Nanobody substitutions against a Wallemia mellicola inhibitor I9 domain-containing protein

Target, possibly a single domain of the protein: MNAEQHERYIVVFKDSASDAEIKNYAQEVESGGGKIVHHYNPDGIMKSFAGHIPQNVYTSLSAQSGQSPIDFIEKDKEMKIQ

Starting nanobody: QVQLQESGGGLVQAGGSLRLSCAASGTIFSILIAGWYRQAPGKEREFVATITLGGRTKYADSVKGRFTISRDNAKNTVYLQMNSLKPEDTAVYYCAVLVFPGDPDGPAEEYWGQGTQVTVSS

Co-folded model of the target and the binder:
């Protein structure tokens, strides 16, 4: 696992995903050496979390498409200060 | 530290169109997710639309095909184009954003606007 820098991603879940499922995926990210910067909020804007996700964890999450509660994963692009 | 200003609401006849704007200002590194919600009198606030930094969108079934969310990252502004308006679209519309407020390694924060009234007459 490369600990120097982890890309930041937004992980967005299907409407059918349970709170427990979403929290379990966030724990998988942390267990793999990632860091959550936006924790899932059941009352928030959408079913999602965001964090710095190690490449091997990202690959594992992406490989589950179609069979998991994850809708999509989006790489957080270069940011601008306004 | 972040302020949201909605604009573009008003009174419109059924079948008409309105374009809402939500301008974000303050200490903003990026807007990760932006969305629109609405609340009619006597009802709970409901989801209308969201857009991610990468441009992916979601819509409530009641507005699909009529409303379009978009964003202008250079202006930190989010838009909601509302076409074919119906009396049941009457509500206060709120902009909400999940922002990365400065340090890219710091926590993201949620902000909500004060709302703009949309009234659709029959």
């Amino acid at each position: 696992m490369n600990a120097e820098q982890h890309e930041r991603y937004i992980v967005v879940f299907k409407d059918s995903a349970s709170d427990a499922e979403i929290k379990n995926y966030a724990q998988e990210v942390e267990s793999g050496g990632g860091k959550i910067v936006h924790h899932y909020n059941p009352d928030g804007i959408m079913k999602s979390f965001a964090g710095h996700i190690p490449q091997n964890v990202y690959t594992s999450l992406s490989a589950q498409s179609g069979q998991s509660p994850i809708d999509f994963i989006e790489k957080d692009k270069e940011m601008k200060i306004q | 530290q972040v302020q949201l200003q909605e604009s573009g609401g008003g009174l419109v006849q059924a079948g008409g169109s309105l374009r809402l704007s939500c301008a974000a200002s303050g200490t903003i590194f990026s807007i990760l997710i932006a969305g629109w919600y609405r609340q009619a009198p006597g009802k709970e606030r409901e989801f209308v639309a969201t857009i991610t930094l990468g441009g992916r969108t979601k819509y409530a079934d009641s507005v699909k095909g009529r409303f379009t969310i978009s964003r202008d990252n250079a202006k930190n502004t989010v838009y909601l184009q509302m076409n074919s308006l119906k009396p049941e679209d009457t509500a206060v519309y709120y902009c909400a954003v999940l922002v990365f407020p400065g340090d890219p390694d710091g926590p993201a924060e949620e902000y909500w606007g004060q709302g703009t009234q949309v009234t659709v007459s029959s």

The target site spans several strands and loops. It offers nonpolar side chains (I10, V37, I45, M46, F72), acidic ones (D15, D71, E74, D76), and R8 and H38. Both chains are numbered sequentially, not by an antibody scheme.

Every structure and binding outcome here is a computed prediction, not a measurement. Each trial makes substitutions in the template, the best nanobody so far, beginning with the starting design.

1. Q: Binder F29 rests against target M79 and I81, and binder L32 against target I10. Does F29R+L32I damage predicted binding? A: It doesn't; predicted binding is about the same, and the template stays. R29 only grazes target K80, I81 and Q82, I32 still meets target I10, and binder R56 gains a salt bridge to target E74. The aromatic contact may be dispensable, or its loss offset.

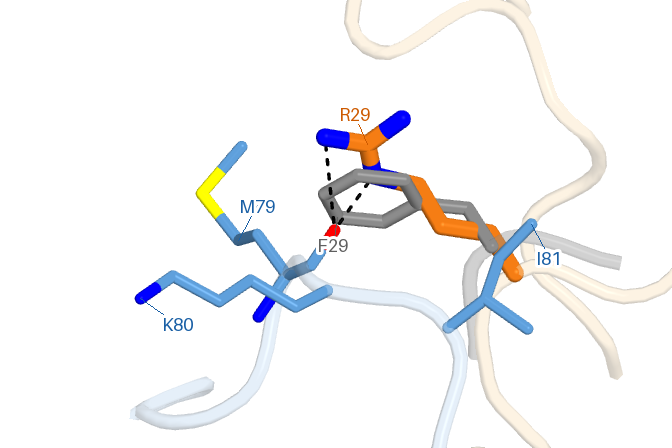
F29R near target M79, K80 and I81, with the old side chain gray, the new one orange and target residues blue. Only one of the repeated predictions is pictured each time, with dashes for its possible hydrogen bonds; the description keeps to bonds found in a majority of the models.

2. Q: Binder S30 brushes target R8, L32 meets target I10, and P104 grazes target R8 and H52. Is the nanobody predicted to bind worse than the template after S30R+L32Y+P104D? A: No, about the same, so the template stays. R30 forms a salt bridge with target D76 but approaches the positive target R8, which D104 grazes. Y32 contacts target I10 and D76 and hydrogen-bonds to the E74 backbone, while binder R56 pairs with target E74. The added contacts bring no clear gain.

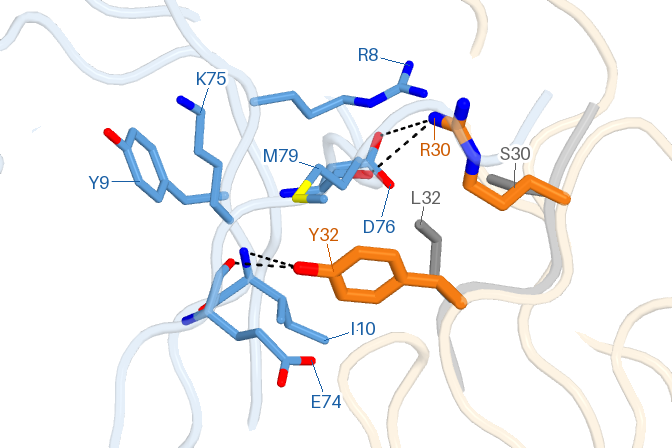
L32Y+S30R beside target R8, I10, E74 and D76.

3. Q: The backbone of binder G54 hydrogen-bonds to target E74, and P107 grazes target V37. Binder E110 lies against target G44 and I45, hydrogen-bonding to the I45 backbone. Is G54F+P107G+E110I predicted to strengthen or weaken binding? A: To weaken it. No reliable pose emerges. Isoleucine cannot make glutamate's side-chain hydrogen bond, a plausible cost, though the substitutions cannot be separated.

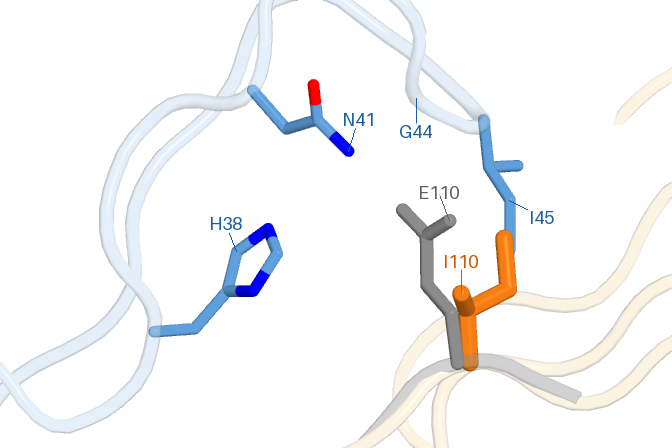
E110I, laid onto the template's pose, near target H38, N41, G44 and I45.

4. Q: Binder I33 contacts target I10 and M46, L98 rests on target H38, and D105 skims target K35, V37 and H52. Does I33L+L98R+D105N harm predicted binding? A: It does; predicted binding suffers, and the nanobody's placement becomes uncertain. Putting a long, charged arginine into leucine's packing site may be responsible.

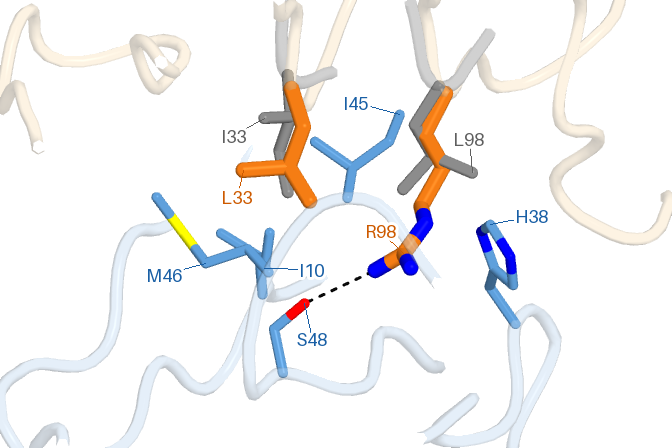
I33L+L98R with target I10, H38, I45 and M46.

5. Q: Binder R56 lies against target F72, L98 meets target H38, and G106 brushes target V37. Is R56L+L98Q+G106R expected to make a worse binder than the template? A: Yes, it is predicted to bind worse. There is no dependable pose to inspect. A second polar replacement of L98 suggests that this position prefers a nonpolar side chain, although the other substitutions could also hurt.

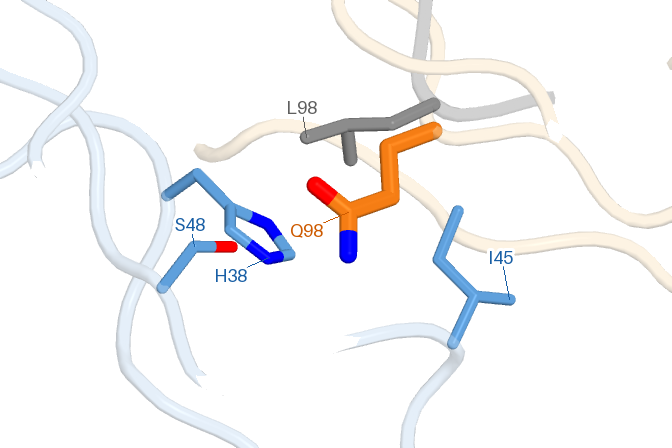
L98Q beside target H38, I45 and S48.

6. Q: Binder G26 has no steady target contact, while the G54 backbone bonds to target E74. Is G26M+G54D predicted to strengthen or weaken binding? A: To weaken it. The pose is unresolved, but aspartate at 54 would bring negative charge near target E74, so repulsion is a reasonable inference.

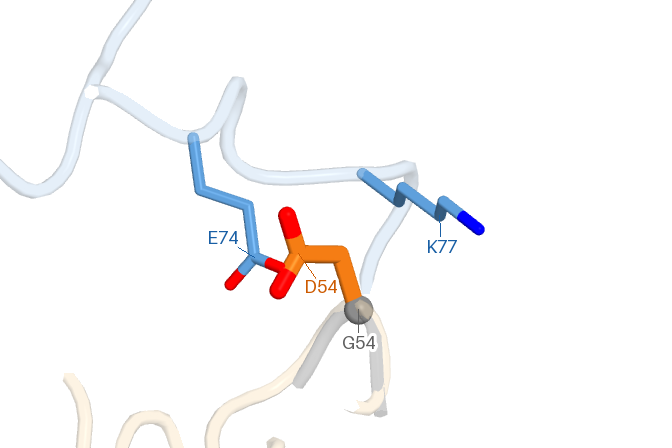
G54D, laid onto the template's pose, near target E74 and K77.

7. Q: Binder S30 grazes target R8, and T52 contacts target F72 while hydrogen-bonding to target E74. Does S30R+T52S damage predicted binding? A: It doesn't; predicted binding improves, and this becomes the template. R30 forms a salt bridge with target D76 and leans on target K77, despite the nearby like charge of target R8. S52 keeps threonine's contacts. Binder L32 gains contact with target D76, and R56 a salt bridge to target D71. Better charge pairing may help, but S30R was also in the neutral trial 2, so neither substitution earns sole credit.

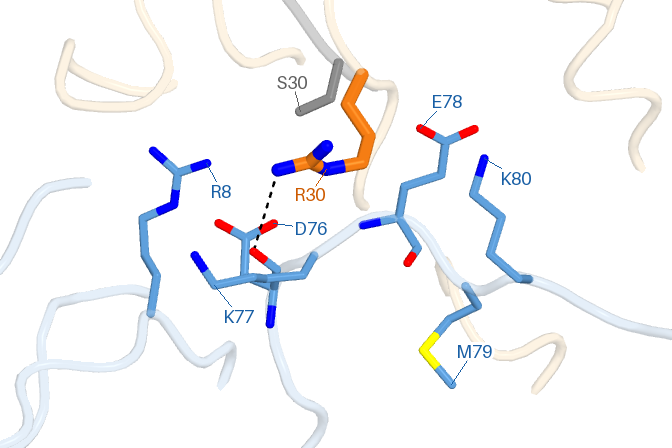
S30R among target R8, D76, K77 and E78.

8. Q: Binder L32 touches target D76, S52 engages target F72 and E74, and E110 lies against target H38, G44 and I45, bonding to the I45 backbone. Is predicted binding worse than the template's after L32E+S52Y+E110H? A: Yes, it is worse, and the pose shifts. E32 meets target Y40 but sits near the like-charged target D76. Y52 covers target I10, V12 and F72 without the E74 hydrogen bond, and H110 merely brushes target M46. Binder A96 and L98 lose target I45 and H38, respectively. Repulsion and lost anchoring probably outweigh the new packing.

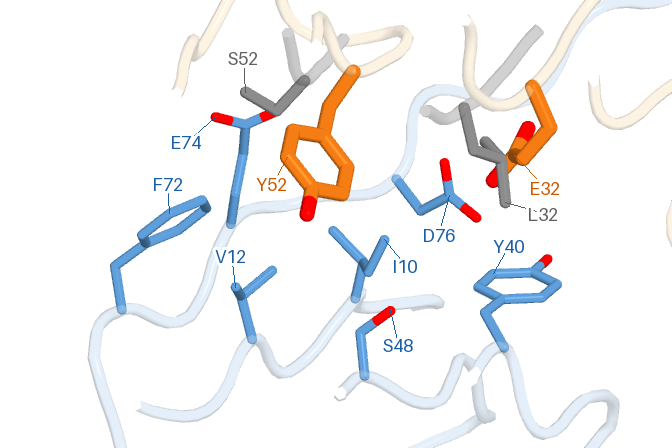
S52Y+L32E with target I10, Y40, F72, E74 and D76.

9. Q: Binder I33 nestles against target I10, I45 and M46, and E110 holds the target I45 backbone. Is I33W+E110T predicted to strengthen or weaken binding? A: To weaken it greatly, leaving no trustworthy pose. Tryptophan may be too large for this nonpolar patch, and threonine too short to reach glutamate's partner.

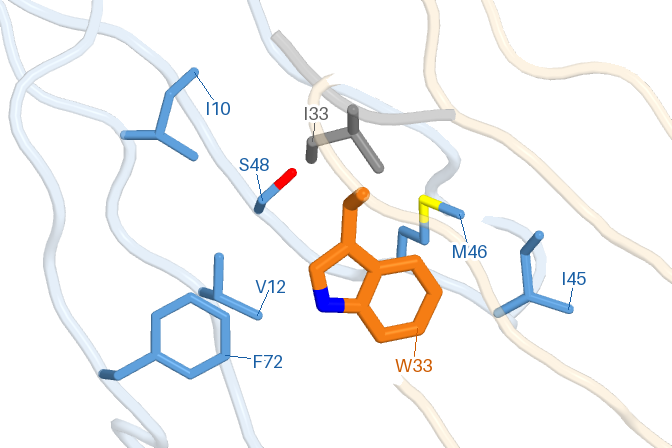
I33W facing target I10, I45, M46 and F72.

10. Q: Binder D105 grazes target V37, while E110 sits against target H38, G44 and I45. Does D105E+E110K impair predicted binding? A: It does; predicted binding suffers badly, and the nanobody cannot be placed reliably. D105E keeps its charge at a light contact, so the likelier cause is E110K, which reverses a charge and removes a hydrogen-bond acceptor.

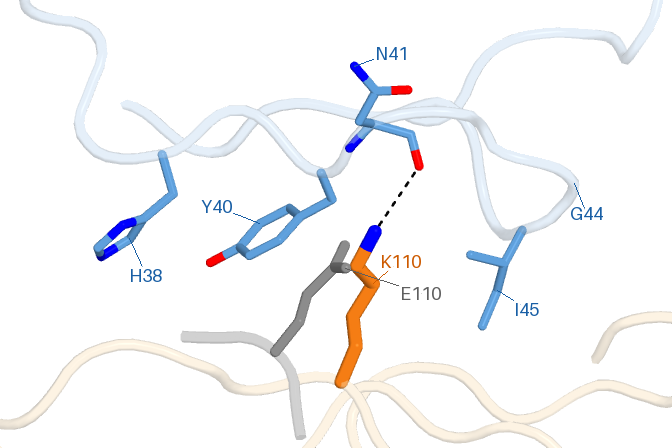
E110K beside target H38, N41, G44 and I45.

11. Q: Binder G54 bonds through its backbone to target E74. Binder K58 forms salt bridges with target D15 and D71 and hydrogen-bonds to the target F13 backbone. Is G54Y+K58N expected to bind worse than the template? A: Yes, it is predicted to bind far worse. No pose is convincing. Short, neutral asparagine cannot replace lysine's salt bridges, though the tyrosine may contribute too.

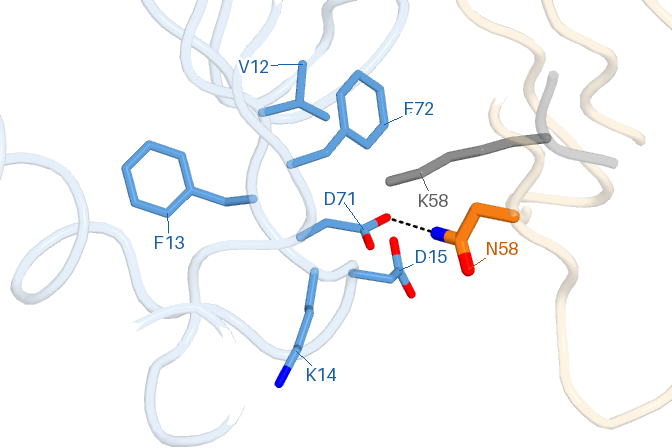
K58N near target F13, D15 and D71.

12. Q: Binder L53 skims target E74 through K77 and M79, G54 bonds to target E74, and D105 brushes target V37. Is L53R+G54Y+D105Y predicted to strengthen or weaken binding? A: To weaken it. R53 pairs with target D76 and bonds to the K77 backbone, Y54 rests on target E74 and bonds to the K75 backbone, and Y105 meets target E4. Binder R56 loses its salt bridge to target D71, but given these gains, the contacts do not readily explain the decline.

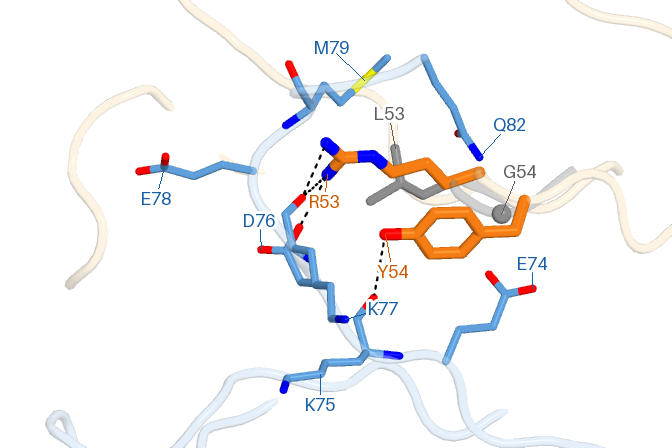
L53R+G54Y along target E74, K75, D76 and K77.

13. Q: Binder L32 touches target D76, I33 contacts target I10, I45 and M46, and P107 grazes target V37. Does L32I+I33L+P107D damage predicted binding? A: It doesn't; predicted binding improves, and all three enter the template. I32 now meets target I10, L33 keeps target I10 and M46, and D107 skims target I36 and V37. Binder L53 gains packing against target D76. The reshaped aliphatic pair may fit the nonpolar patch better, though no substitution is isolated. I33L now looks a less likely cause of the loss in trial 4.

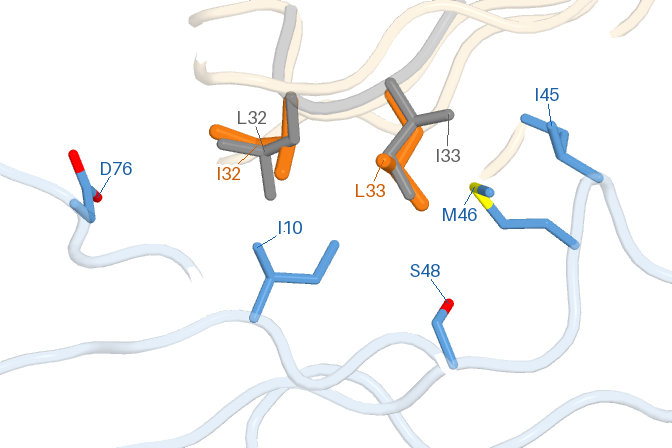
I33L+L32I with target I10, I45, M46 and D76.

14. Q: Binder G106 lightly touches target V37, and D107 target I36 and V37. Is the nanobody predicted to bind worse than the template after G106V+D107S? A: Yes, far worse. V106 finds no steady contact, and S107 only brushes target H38. Hydrogen bonds from binder L53, P104 and E110 to target E74, H52 and N41, respectively, disappear. Glycine may permit a CDR3 loop shape that branched valine resists, disturbing contacts elsewhere.

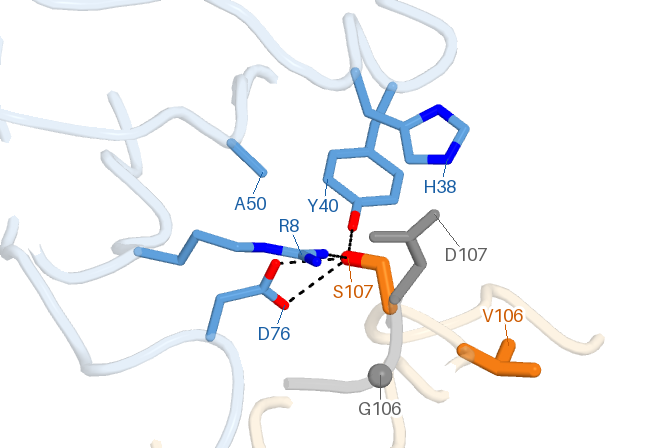
D107S+G106V, with the template laid onto the new pose, near target R8, H38 and Y40.

15. Q: Binder G54 offers only its backbone bond to target E74, while F100 lies against target R8, V37 and A50. Is G54L+F100M predicted to strengthen or weaken binding? A: To strengthen it, and this becomes the template. L54 keeps the bond and adds packing on target E74. M100 contacts target R8, V37 and D76. A backbone bond to target R8 passes from binder P104 to P101, while binder L53 and A108 lose some packing. Leucine's added surface or methionine's flexibility may explain the gain; either way, position 54 need not be glycine.

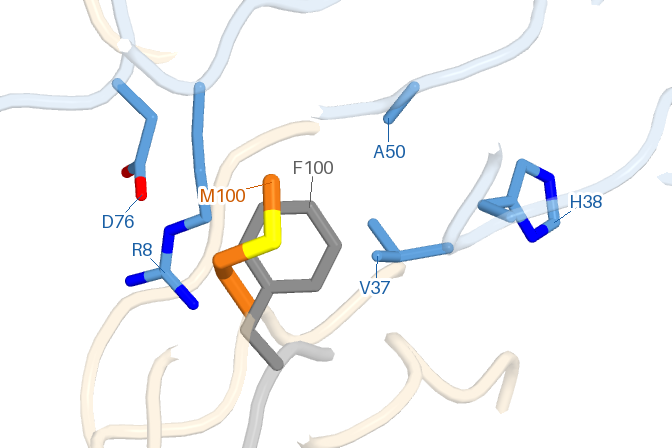
F100M among target R8, V37, A50 and D76.

16. Q: Binder L53 and P104 bond through their backbones to target E74 and H52, respectively, and M100 contacts target R8, V37 and D76. Does L53D+M100F+P104Y harm predicted binding? A: It does; predicted binding suffers severely. D53 keeps the backbone bond, and F100 trades target V37 for A50. Y104 rests on target H52 and M79, its backbone now bonding to target R8. Aspartate near the acidic target E74 and D76 may be costly, but the contacts show no clear cause.

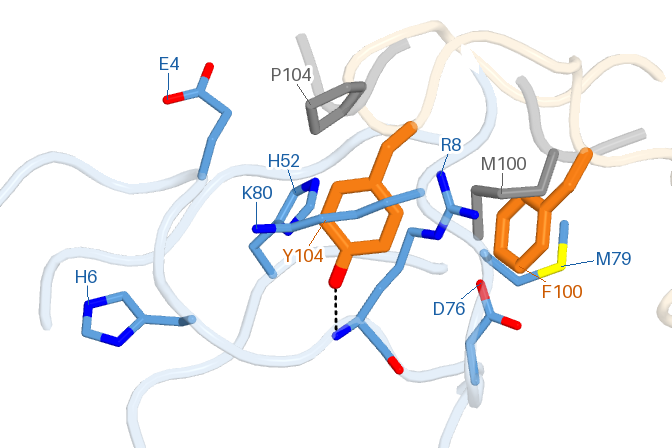
P104Y+M100F near target R8, H52, D76 and M79.

17. Q: Binder A34 grazes target I45, and S52 touches target F72 and hydrogen-bonds to target E74. Is A34I+S52A expected to bind worse than the template? A: Yes, it is predicted to bind much worse. I34 makes no steady target contact. A52 lies against target F72 and E74 but lacks the hydroxyl for a hydrogen bond. That loss is a likely cause, although the larger I34 might also crowd the nanobody's own structure.

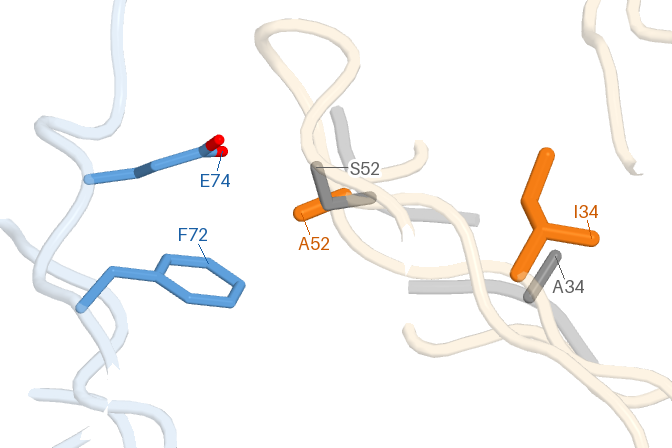
S52A+A34I with target F72 and E74.

18. Q: Binder R30 pairs with target D76 and lies along target K77 and E78. The L53 backbone bonds to target E74, and M100 meets target R8, V37 and D76. Is R30S+L53D+M100F predicted to strengthen or weaken binding? A: To weaken it. S30 retains only target E78, which binder F29 now also touches. D53 keeps its backbone bond, and F100 again exchanges target V37 for A50. Removing a salt bridge while adding negative charge probably suits this acidic stretch poorly.

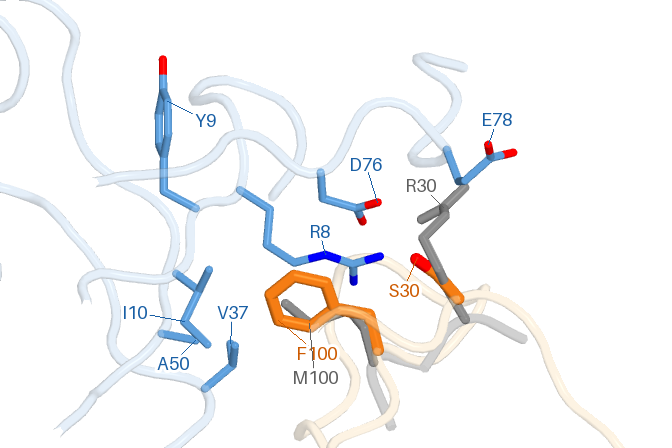
M100F+R30S beside target R8, V37, A50, D76 and E78.

The best design comes from trial 15 and carries S30R+L32I+I33L+T52S+G54L+F100M+P107D. It is predicted to bind far better than the starting nanobody, with a confidently modelled interface.

Final nanobody: QVQLQESGGGLVQAGGSLRLSCAASGTIFRIILAGWYRQAPGKEREFVATISLLGRTKYADSVKGRFTISRDNAKNTVYLQMNSLKPEDTAVYYCAVLVMPGDPDGDAEEYWGQGTQVTVSS

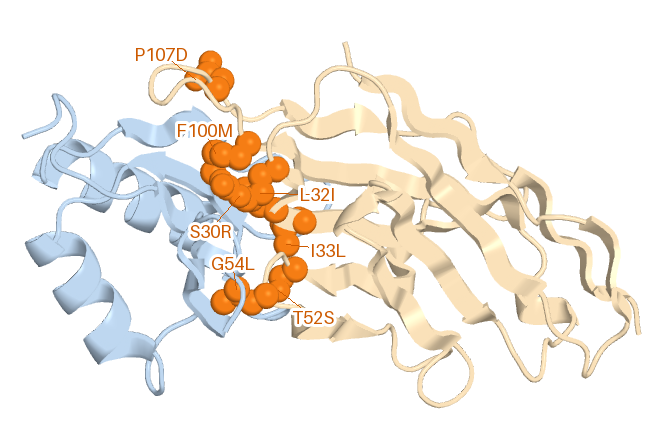
The whole final complex, with the target pale blue, the binder pale orange and side chains that differ from the start as orange spheres.

For this target, the predictions favor positive charges and hydrogen-bond donors facing its acids: binder R30 at target D76, binder K58 at target D15 and D71, and a small hydroxyl side chain at binder position 52 for target E74. They favor medium-sized nonpolar side chains for packing: binder I32 and L33 on the target I10 and M46 patch, L54 on target E74, L98 on target H38, and M100 by target R8 and V37. Binder Y37, A96, E110 and W112 surround target I45, with Y37 and E110 bonding to its backbone, and every variant replacing E110 fares worse.

The predictions argue against acids at binder positions 32, 53 and 54, aromatic rings at 33, 52 and 54, polar residues at 98, and the loss of K58, G106 or the hydroxyl at 52. Because the substitutions come in groups, each of these preferences remains an inference.